The starting design is a 119-residue nanobody that lies across helices and a neighbouring loop of its target, a pentatricopeptide repeat-containing protein from Pentapetalae. Every structure and binding change described here comes from a computational model, and none was observed in an experiment.

Target sequence: MNEDGVCVPSNHTYNILLGMFMKLGRMEIVKEIWNDIKGPDLDSYTLLIHGLCEKQKWKEACQFFDEMIERGLLPQNVTFETLYKGLIQSDKLRTWRRLKKKLDEESITFGSEFQNYNLKPYRR

Starting nanobody: QVKLQESGGGLVQPGGSLRLSCASSVPKDSVRYMGWYRQAPGKQRELVAGIVIGNGTGYADSVKGRFTISRDDAKNTVFLQMNSLTTEDTAVYYCNARSRTRGVPYEYWGQGTQVTVSS

Modelled complex:
Amino acid sequence: MNEDGVCVPSNHTYNILLGMFMKLGRMEIVKEIWNDIKGPDLDSYTLLIHGLCEKQKWKEACQFFDEMIERGLLPQNVTFETLYKGLIQSDKLRTWRRLKKKLDEESITFGSEFQNYNLKPYRR
Amino acid sequence: QVKLQESGGGLVQPGGSLRLSCASSVPKDSVRYMGWYRQAPGKQRELVAGIVIGNGTGYADSVKGRFTISRDDAKNTVFLQMNSLTTEDTAVYYCNARSRTRGVPYEYWGQGTQVTVSS
């Protein structure tokens, strides 16, 4: 509450700082900010996952995507599409199949594009 | 009681400089992040510069190379040196701090200081 103008902060300012340092490529600072967030929200995860995808850190992006789902947060379609396209373009099909298996186990679906895709073994 | 107090705003001509100060009474050992935000009339408040205590600084693209954020740990004061000012820098500038005490996070805002760049 606000007797002295002090309150429990929302994630808004943390998410702004995450975005700034992700853009700068200062991943050590991003990690420190992330560890200070006690309850990352959908925006927090979205910023982190998209930033990791931009840096082509696919395994880390998938790890946080998994964590997001395990915490009961539902990823946005755009986040799924970004990760999916990156994994396919980078030939990380084993990583993608593991992630999809987790989505199926949690009964989570994304737009019709995801539901119609089948990652057949024609990759390697 | 006010935990962050900004000063140093005012009227300045284009190309001029100002130095903003933010005096903090937040226990300095508890402060994790400090930053300067600004809000121009009719616009959303935006992050201008940020410090992660003990680690590093970051700047918005619009002020990179012209503004410098710094902290005097001994005096618990954060500064924003603003050089090469333009009319686009006209705004109310706010100091923000986030702290953590015994695992509990807190956020503080100052009341703001007006910066007006006009010929």

Residues are numbered sequentially along each chain, without an antibody numbering scheme. In CDR1, R32 forms a salt bridge with target D36, while Y33 hydrogen-bonds to that aspartate and packs against target Y14, L17 and I33. Framework residues Y37 and L47 cover target T13, I16 and M20, and D61 pairs with target K23. CDR2 sits over target F21 and I29. CDR3 runs beside the target's N-terminal loop, meeting V6, C7 and P9, and also reaches T13, Y14 and D36.

Each step makes one edit to the nanobody and is compared with the parent sequence, meaning the best design up to that point.

The first step is P105T in CDR3, and it ranks lower than the parent sequence. The proline rests against target P9, whereas the threonine variant cannot be placed with confidence. Threonine is more polar and lacks the ring that restrains the backbone, and either difference could matter.

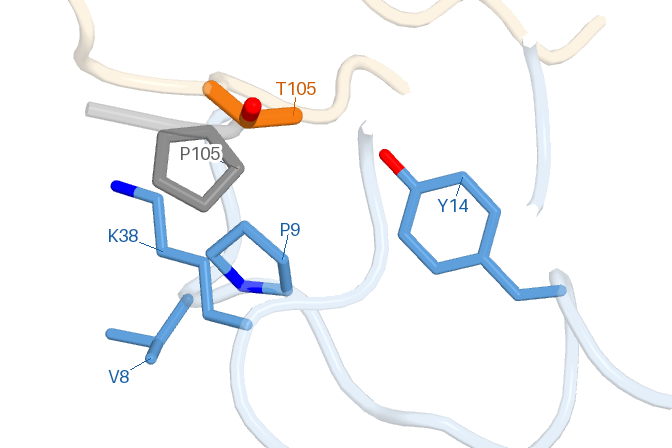
P105T is shown near target P9 and Y14, with the old side chain in gray, the new one in orange and target residues in blue. These views use one predicted model apiece and draw its polar contacts as dashes; a bond that most other predictions lack is treated as absent in the text.

With P105R, predicted binding is reduced. A long, charged side chain replaces the compact ring that meets target P9, and the model again finds no reliable arrangement for the complex. Arginine seems a poor substitute at this small nonpolar contact.

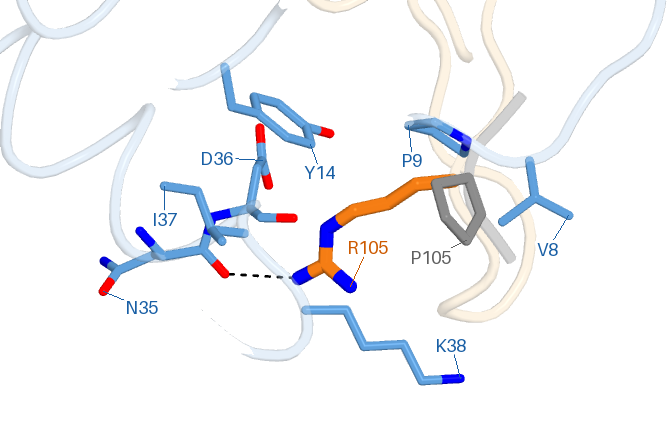
P105R is shown with target P9, Y14, D36 and K38.

Y33W, in CDR1, is predicted to be damaging. Tyrosine does two jobs here, packing among target Y14, L17 and I33 while its hydroxyl can bond to D36. Tryptophan is bulkier and has no hydroxyl, so it may suit neither job, though its placement is too uncertain to tell.

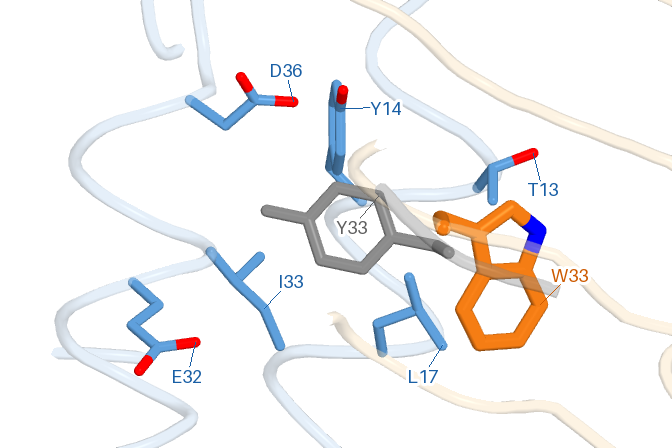
Y33W is shown among target Y14, L17, I33 and D36.

N55L, in CDR2, scores above the parent sequence. The asparagine packs against target I29 and hydrogen-bonds to E32. Leucine gives up that bond but packs against both residues, and its backbone bonds to target R26; elsewhere, nanobody R98 stops packing on target T13. The likely benefit is better nonpolar cover for I29 and the carbon stem of E32. N55L is carried forward.

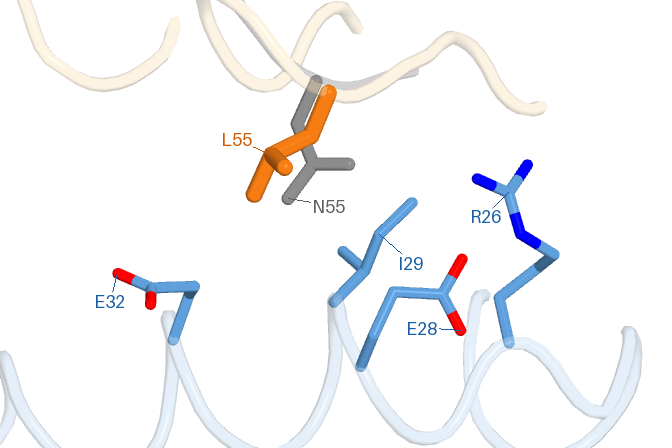
N55L is shown beside target R26, I29 and E32.

Y108I, in CDR3, ranks far lower. The tyrosine lies against V6 in the target loop, and with isoleucine the binding mode becomes uncertain. Being hydrophobic is apparently not enough here, and the broad, flat ring may be what the contact needs.

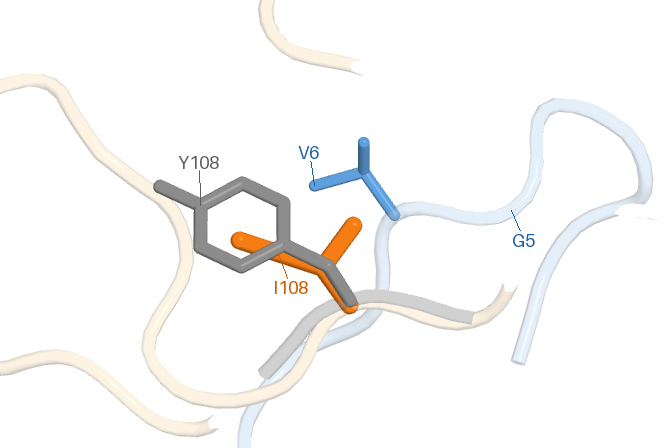
Y108I, overlaid on the earlier design's pose, is shown with target G5 and V6.

Next comes E107Y, which is predicted to be severely damaging. This CDR3 glutamate pairs backbone to backbone with target C7, packs along C7, P9 and T13, and hydrogen-bonds to T13. The variant yields no trustworthy pose. A rigid ring probably cannot reproduce the bond to T13 and may crowd the backbone pairing.

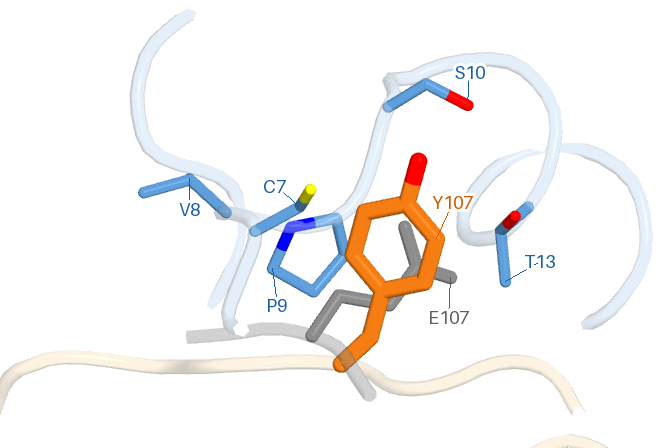
E107Y is shown with target C7, P9 and T13.

P105K scores far below the parent sequence. Like arginine, lysine puts a flexible, positive side chain where proline meets target P9, and it too leaves the complex poorly defined. The target's nearby K38 could add repulsion, although that would not account for the threonine result.

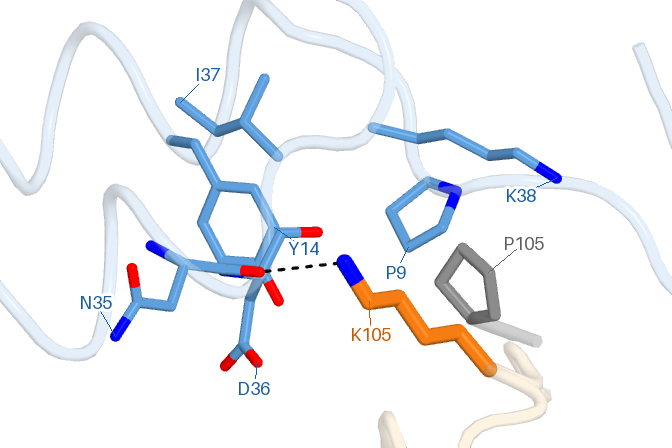
P105K is shown with target P9, Y14, D36 and K38.

For Y59R, in CDR2, predicted binding is improved. The tyrosine only grazes target M20, and the arginine only grazes M20 and L24, so the local contacts do little to explain the gain. Elsewhere, nanobody L47 now packs against target L17 and nanobody R100 bonds to target Y14, which suggests a small resettling of the interface. Y59R joins the parent sequence.

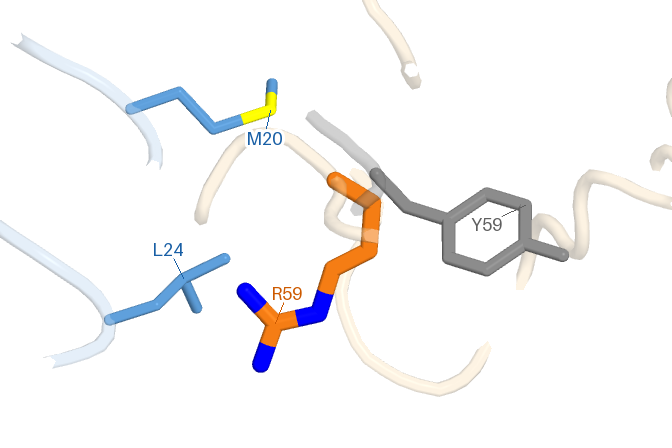
Y59R is shown near target M20 and L24.

V52N, also in CDR2, ranks much lower. Valine sits against target F21 and I29, a thoroughly hydrophobic pair, and the asparagine variant has no dependable placement. An amide here would probably shed water without finding hydrogen-bond partners to replace it.

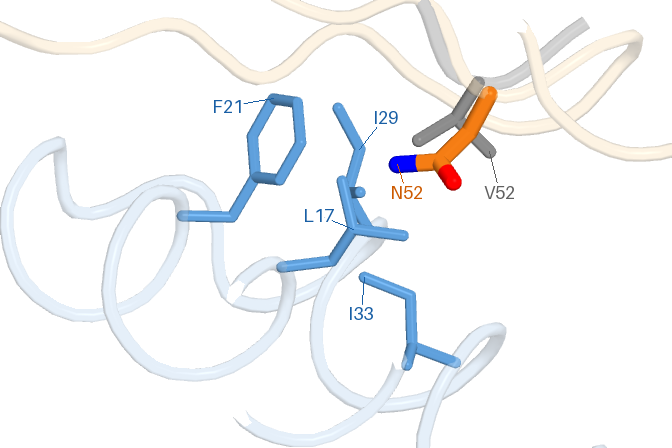
V52N, overlaid on the earlier design's pose, is shown with target L17, F21, I29 and I33.

G56D sharply reduces predicted binding. This CDR2 glycine just brushes target I29, and with aspartate the model cannot settle on a pose. The edit may push a charge against nonpolar surface, or disturb a turn that relies on glycine's backbone freedom.

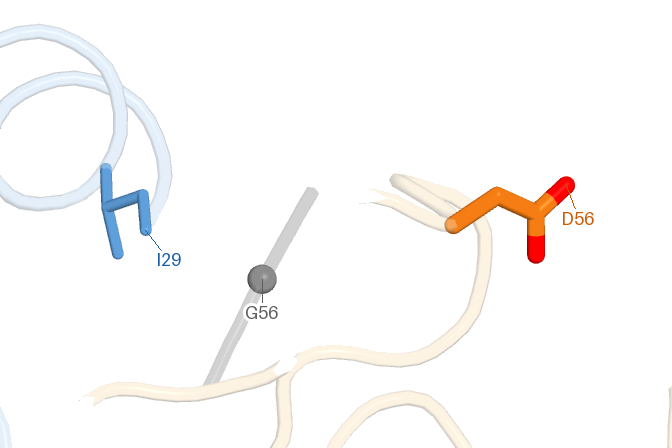
G56D, overlaid on the earlier design's pose, is shown beside target I29.

P105L scores below the parent sequence. Leucine packs against target Y14 instead of P9, and nanobody R100 loses its hydrogen bond to Y14. Since a nonpolar replacement also falls short, proline's particular shape or stiffness seems to be what counts.

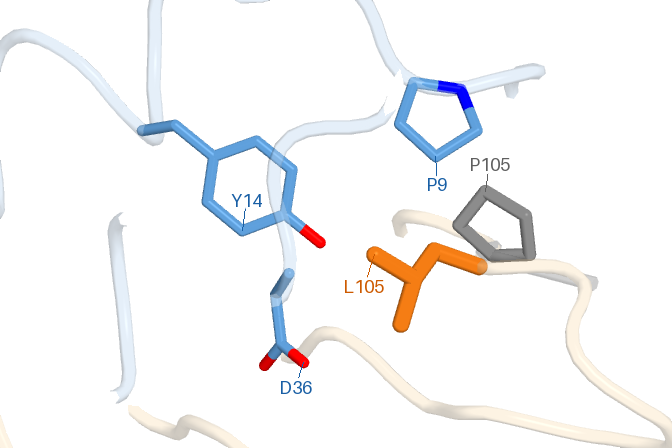
P105L is shown with target P9, Y14 and D36.

R98L, in CDR3, is predicted to be advantageous. The arginine hydrogen-bonds to target T13 and the backbone of S10, and packs against Y14. Leucine makes neither bond but packs against both T13 and Y14. Nanobody R100 again loses its bond to Y14, so that bond appears dispensable. A compact hydrocarbon may fit this spot better than a charged group that is costly to bury. R98L is kept.

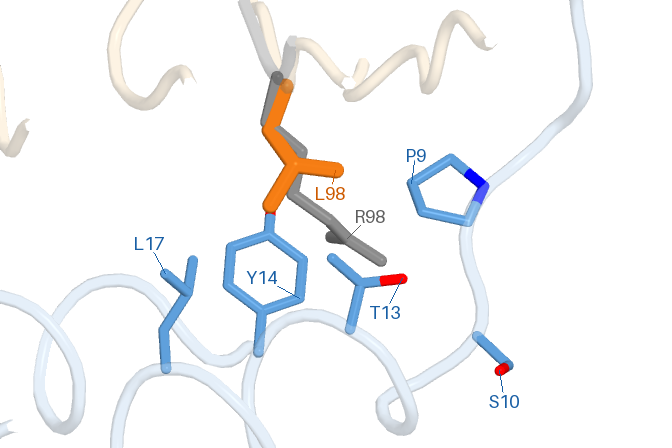
R98L is shown with target S10, T13 and Y14.

Y106F, in CDR3, is predicted to be tolerated, ranking about level with the parent sequence. Tyrosine packs against target V6, while phenylalanine makes only glancing contact with V6, C7 and P9. The hydroxyl seems to contribute little, but with nothing gained the tyrosine stays.

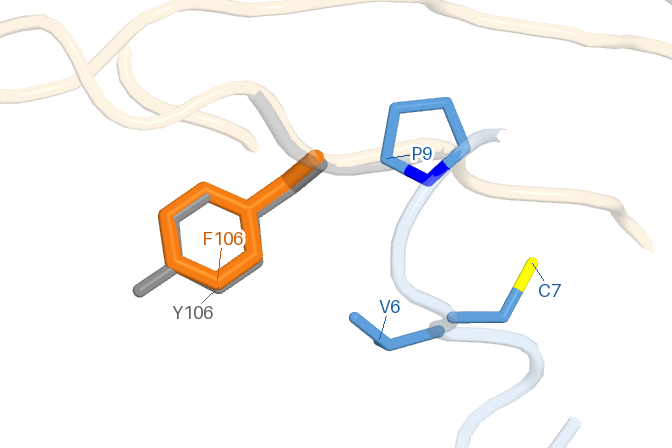
Y106F is shown along target V6, C7 and P9.

G58R, in CDR2, ranks far below the parent sequence. The glycine lightly touches target M20, F21 and L24, and the arginine variant cannot be positioned reliably. Sparse contact need not mean spare room, since glycine may be what lets the backbone come this close to the helix.

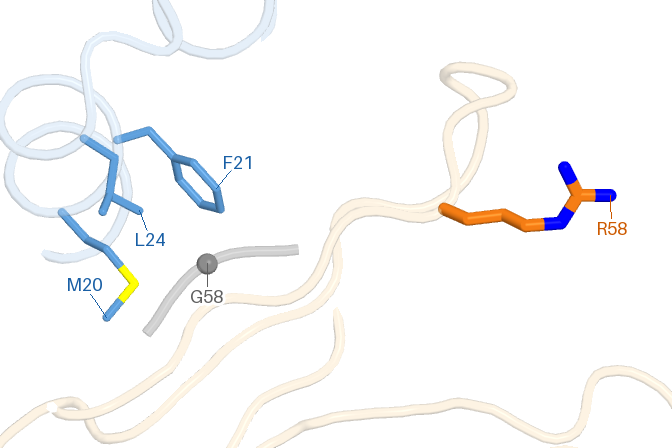
G58R, overlaid on the earlier design's pose, is shown with target M20, F21 and L24.

P105L is now tried on the parent sequence that carries R98L, and predicted binding is reduced. This time leucine packs against both target P9 and Y14, and nanobody Y33 gains a bond to the backbone of target E32. These contacts do not explain the drop, which again suggests that proline helps by shaping CDR3.

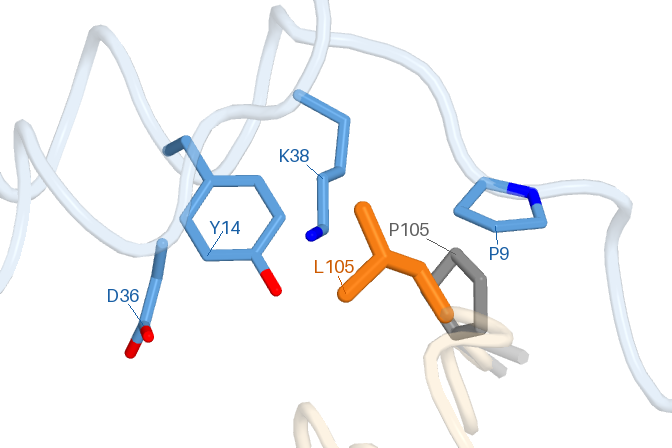
P105L is shown with target P9, Y14, D36 and K38.

G58V is predicted to be highly damaging. Valine packs against target M20, F21 and L24, which glycine only skims, but nanobody Y33 loses its packing on target Y14 and I33 and its bond to D36. The added bulk probably props the two surfaces apart. Together with the arginine result, this points to a lack of space at position 58.

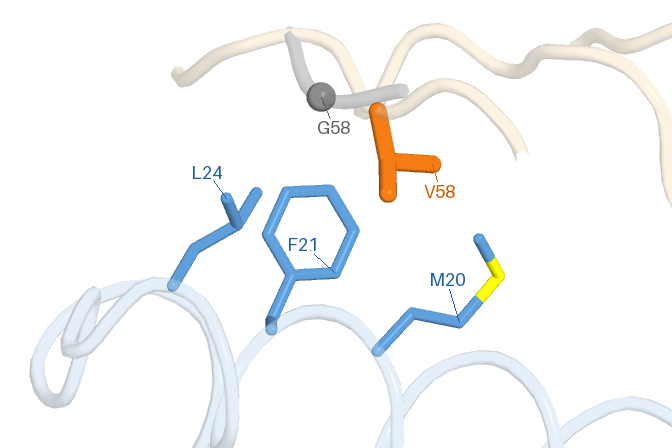
G58V is shown against target M20, F21 and L24.

With Y106M, predicted binding is essentially unchanged. Like phenylalanine, methionine trades the tyrosine's packing on target V6 for light contact with V6, C7 and P9. This position does not seem to need an aromatic ring, and the parent sequence is retained.

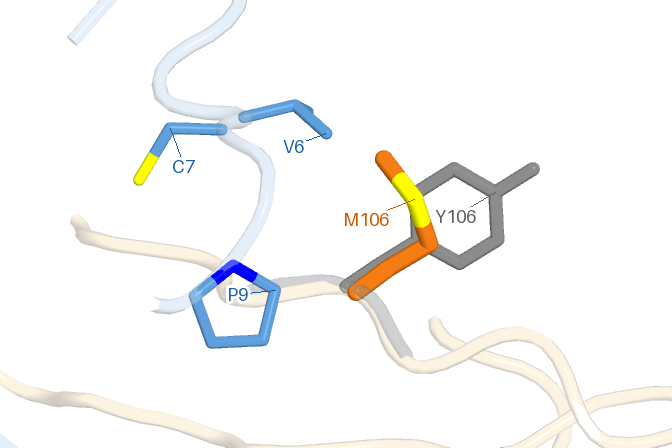
Y106M is shown along target V6, C7 and P9.

N96E, at the base of CDR3, scores far lower. The asparagine scarcely reaches target T13, whereas the longer glutamate hydrogen-bonds to it. Meanwhile nanobody Y33 loses its contacts with target Y14, I33 and D36, as it does with G58V. The new bond seems to come at the price of a shifted interface, and perhaps a partly buried charge.

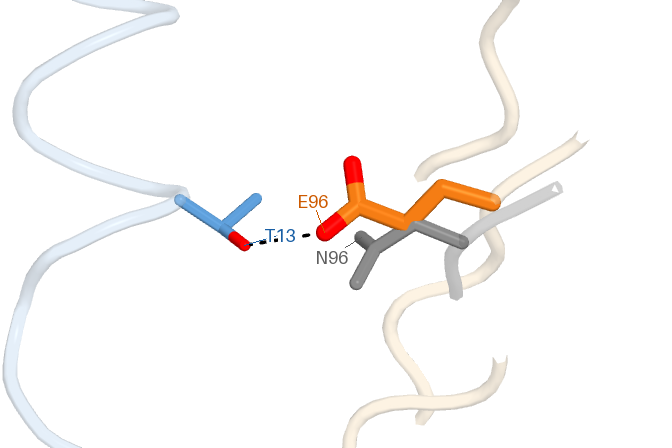
N96E is shown beside target T13.

The best design overall combines N55L, Y59R and R98L. It ranks far higher than the starting nanobody, and its interface is predicted with moderate confidence.

Final nanobody: QVKLQESGGGLVQPGGSLRLSCASSVPKDSVRYMGWYRQAPGKQRELVAGIVIGLGTGRADSVKGRFTISRDDAKNTVFLQMNSLTTEDTAVYYCNALSRTRGVPYEYWGQGTQVTVSS

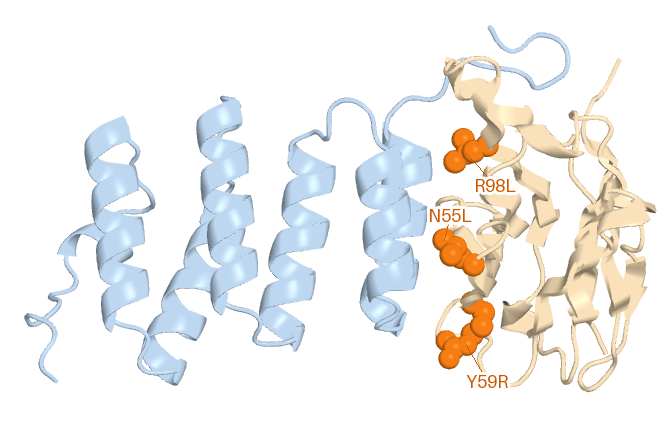
The final complex is shown with the target in pale blue, the nanobody in pale orange and the side chains that differ from the start as orange spheres.

On the target's helices, the predictions favor close-fitting nonpolar side chains: nanobody L47 over I16, L17 and M20, V52 against F21 and I29, L55 against I29 and E32, and L98 against T13 and Y14. Nanobody Y33 appears central, filling the space among target Y14, L17 and I33 and bonding to D36, which also forms salt bridges with nanobody R32 and R100. Arginine is preferred to tyrosine at position 59, for reasons the contacts leave unclear.

Along the target loop, the predictions favor P105 against target P9, E107 bonded to target C7 and T13, and Y108 against target V6, with nanobody W109 extending the backbone pairing to target G5. Position 106 accepts tyrosine, phenylalanine or methionine about equally.

The modelled results argue against replacing the proline at 105 or the glycines at 56 and 58, putting a polar group at 52, enlarging the ring at 33, or swapping in glutamate at 96, tyrosine at 107 or isoleucine at 108. Above all, they disfavor a new local contact that comes with Y33 losing its hold on the target.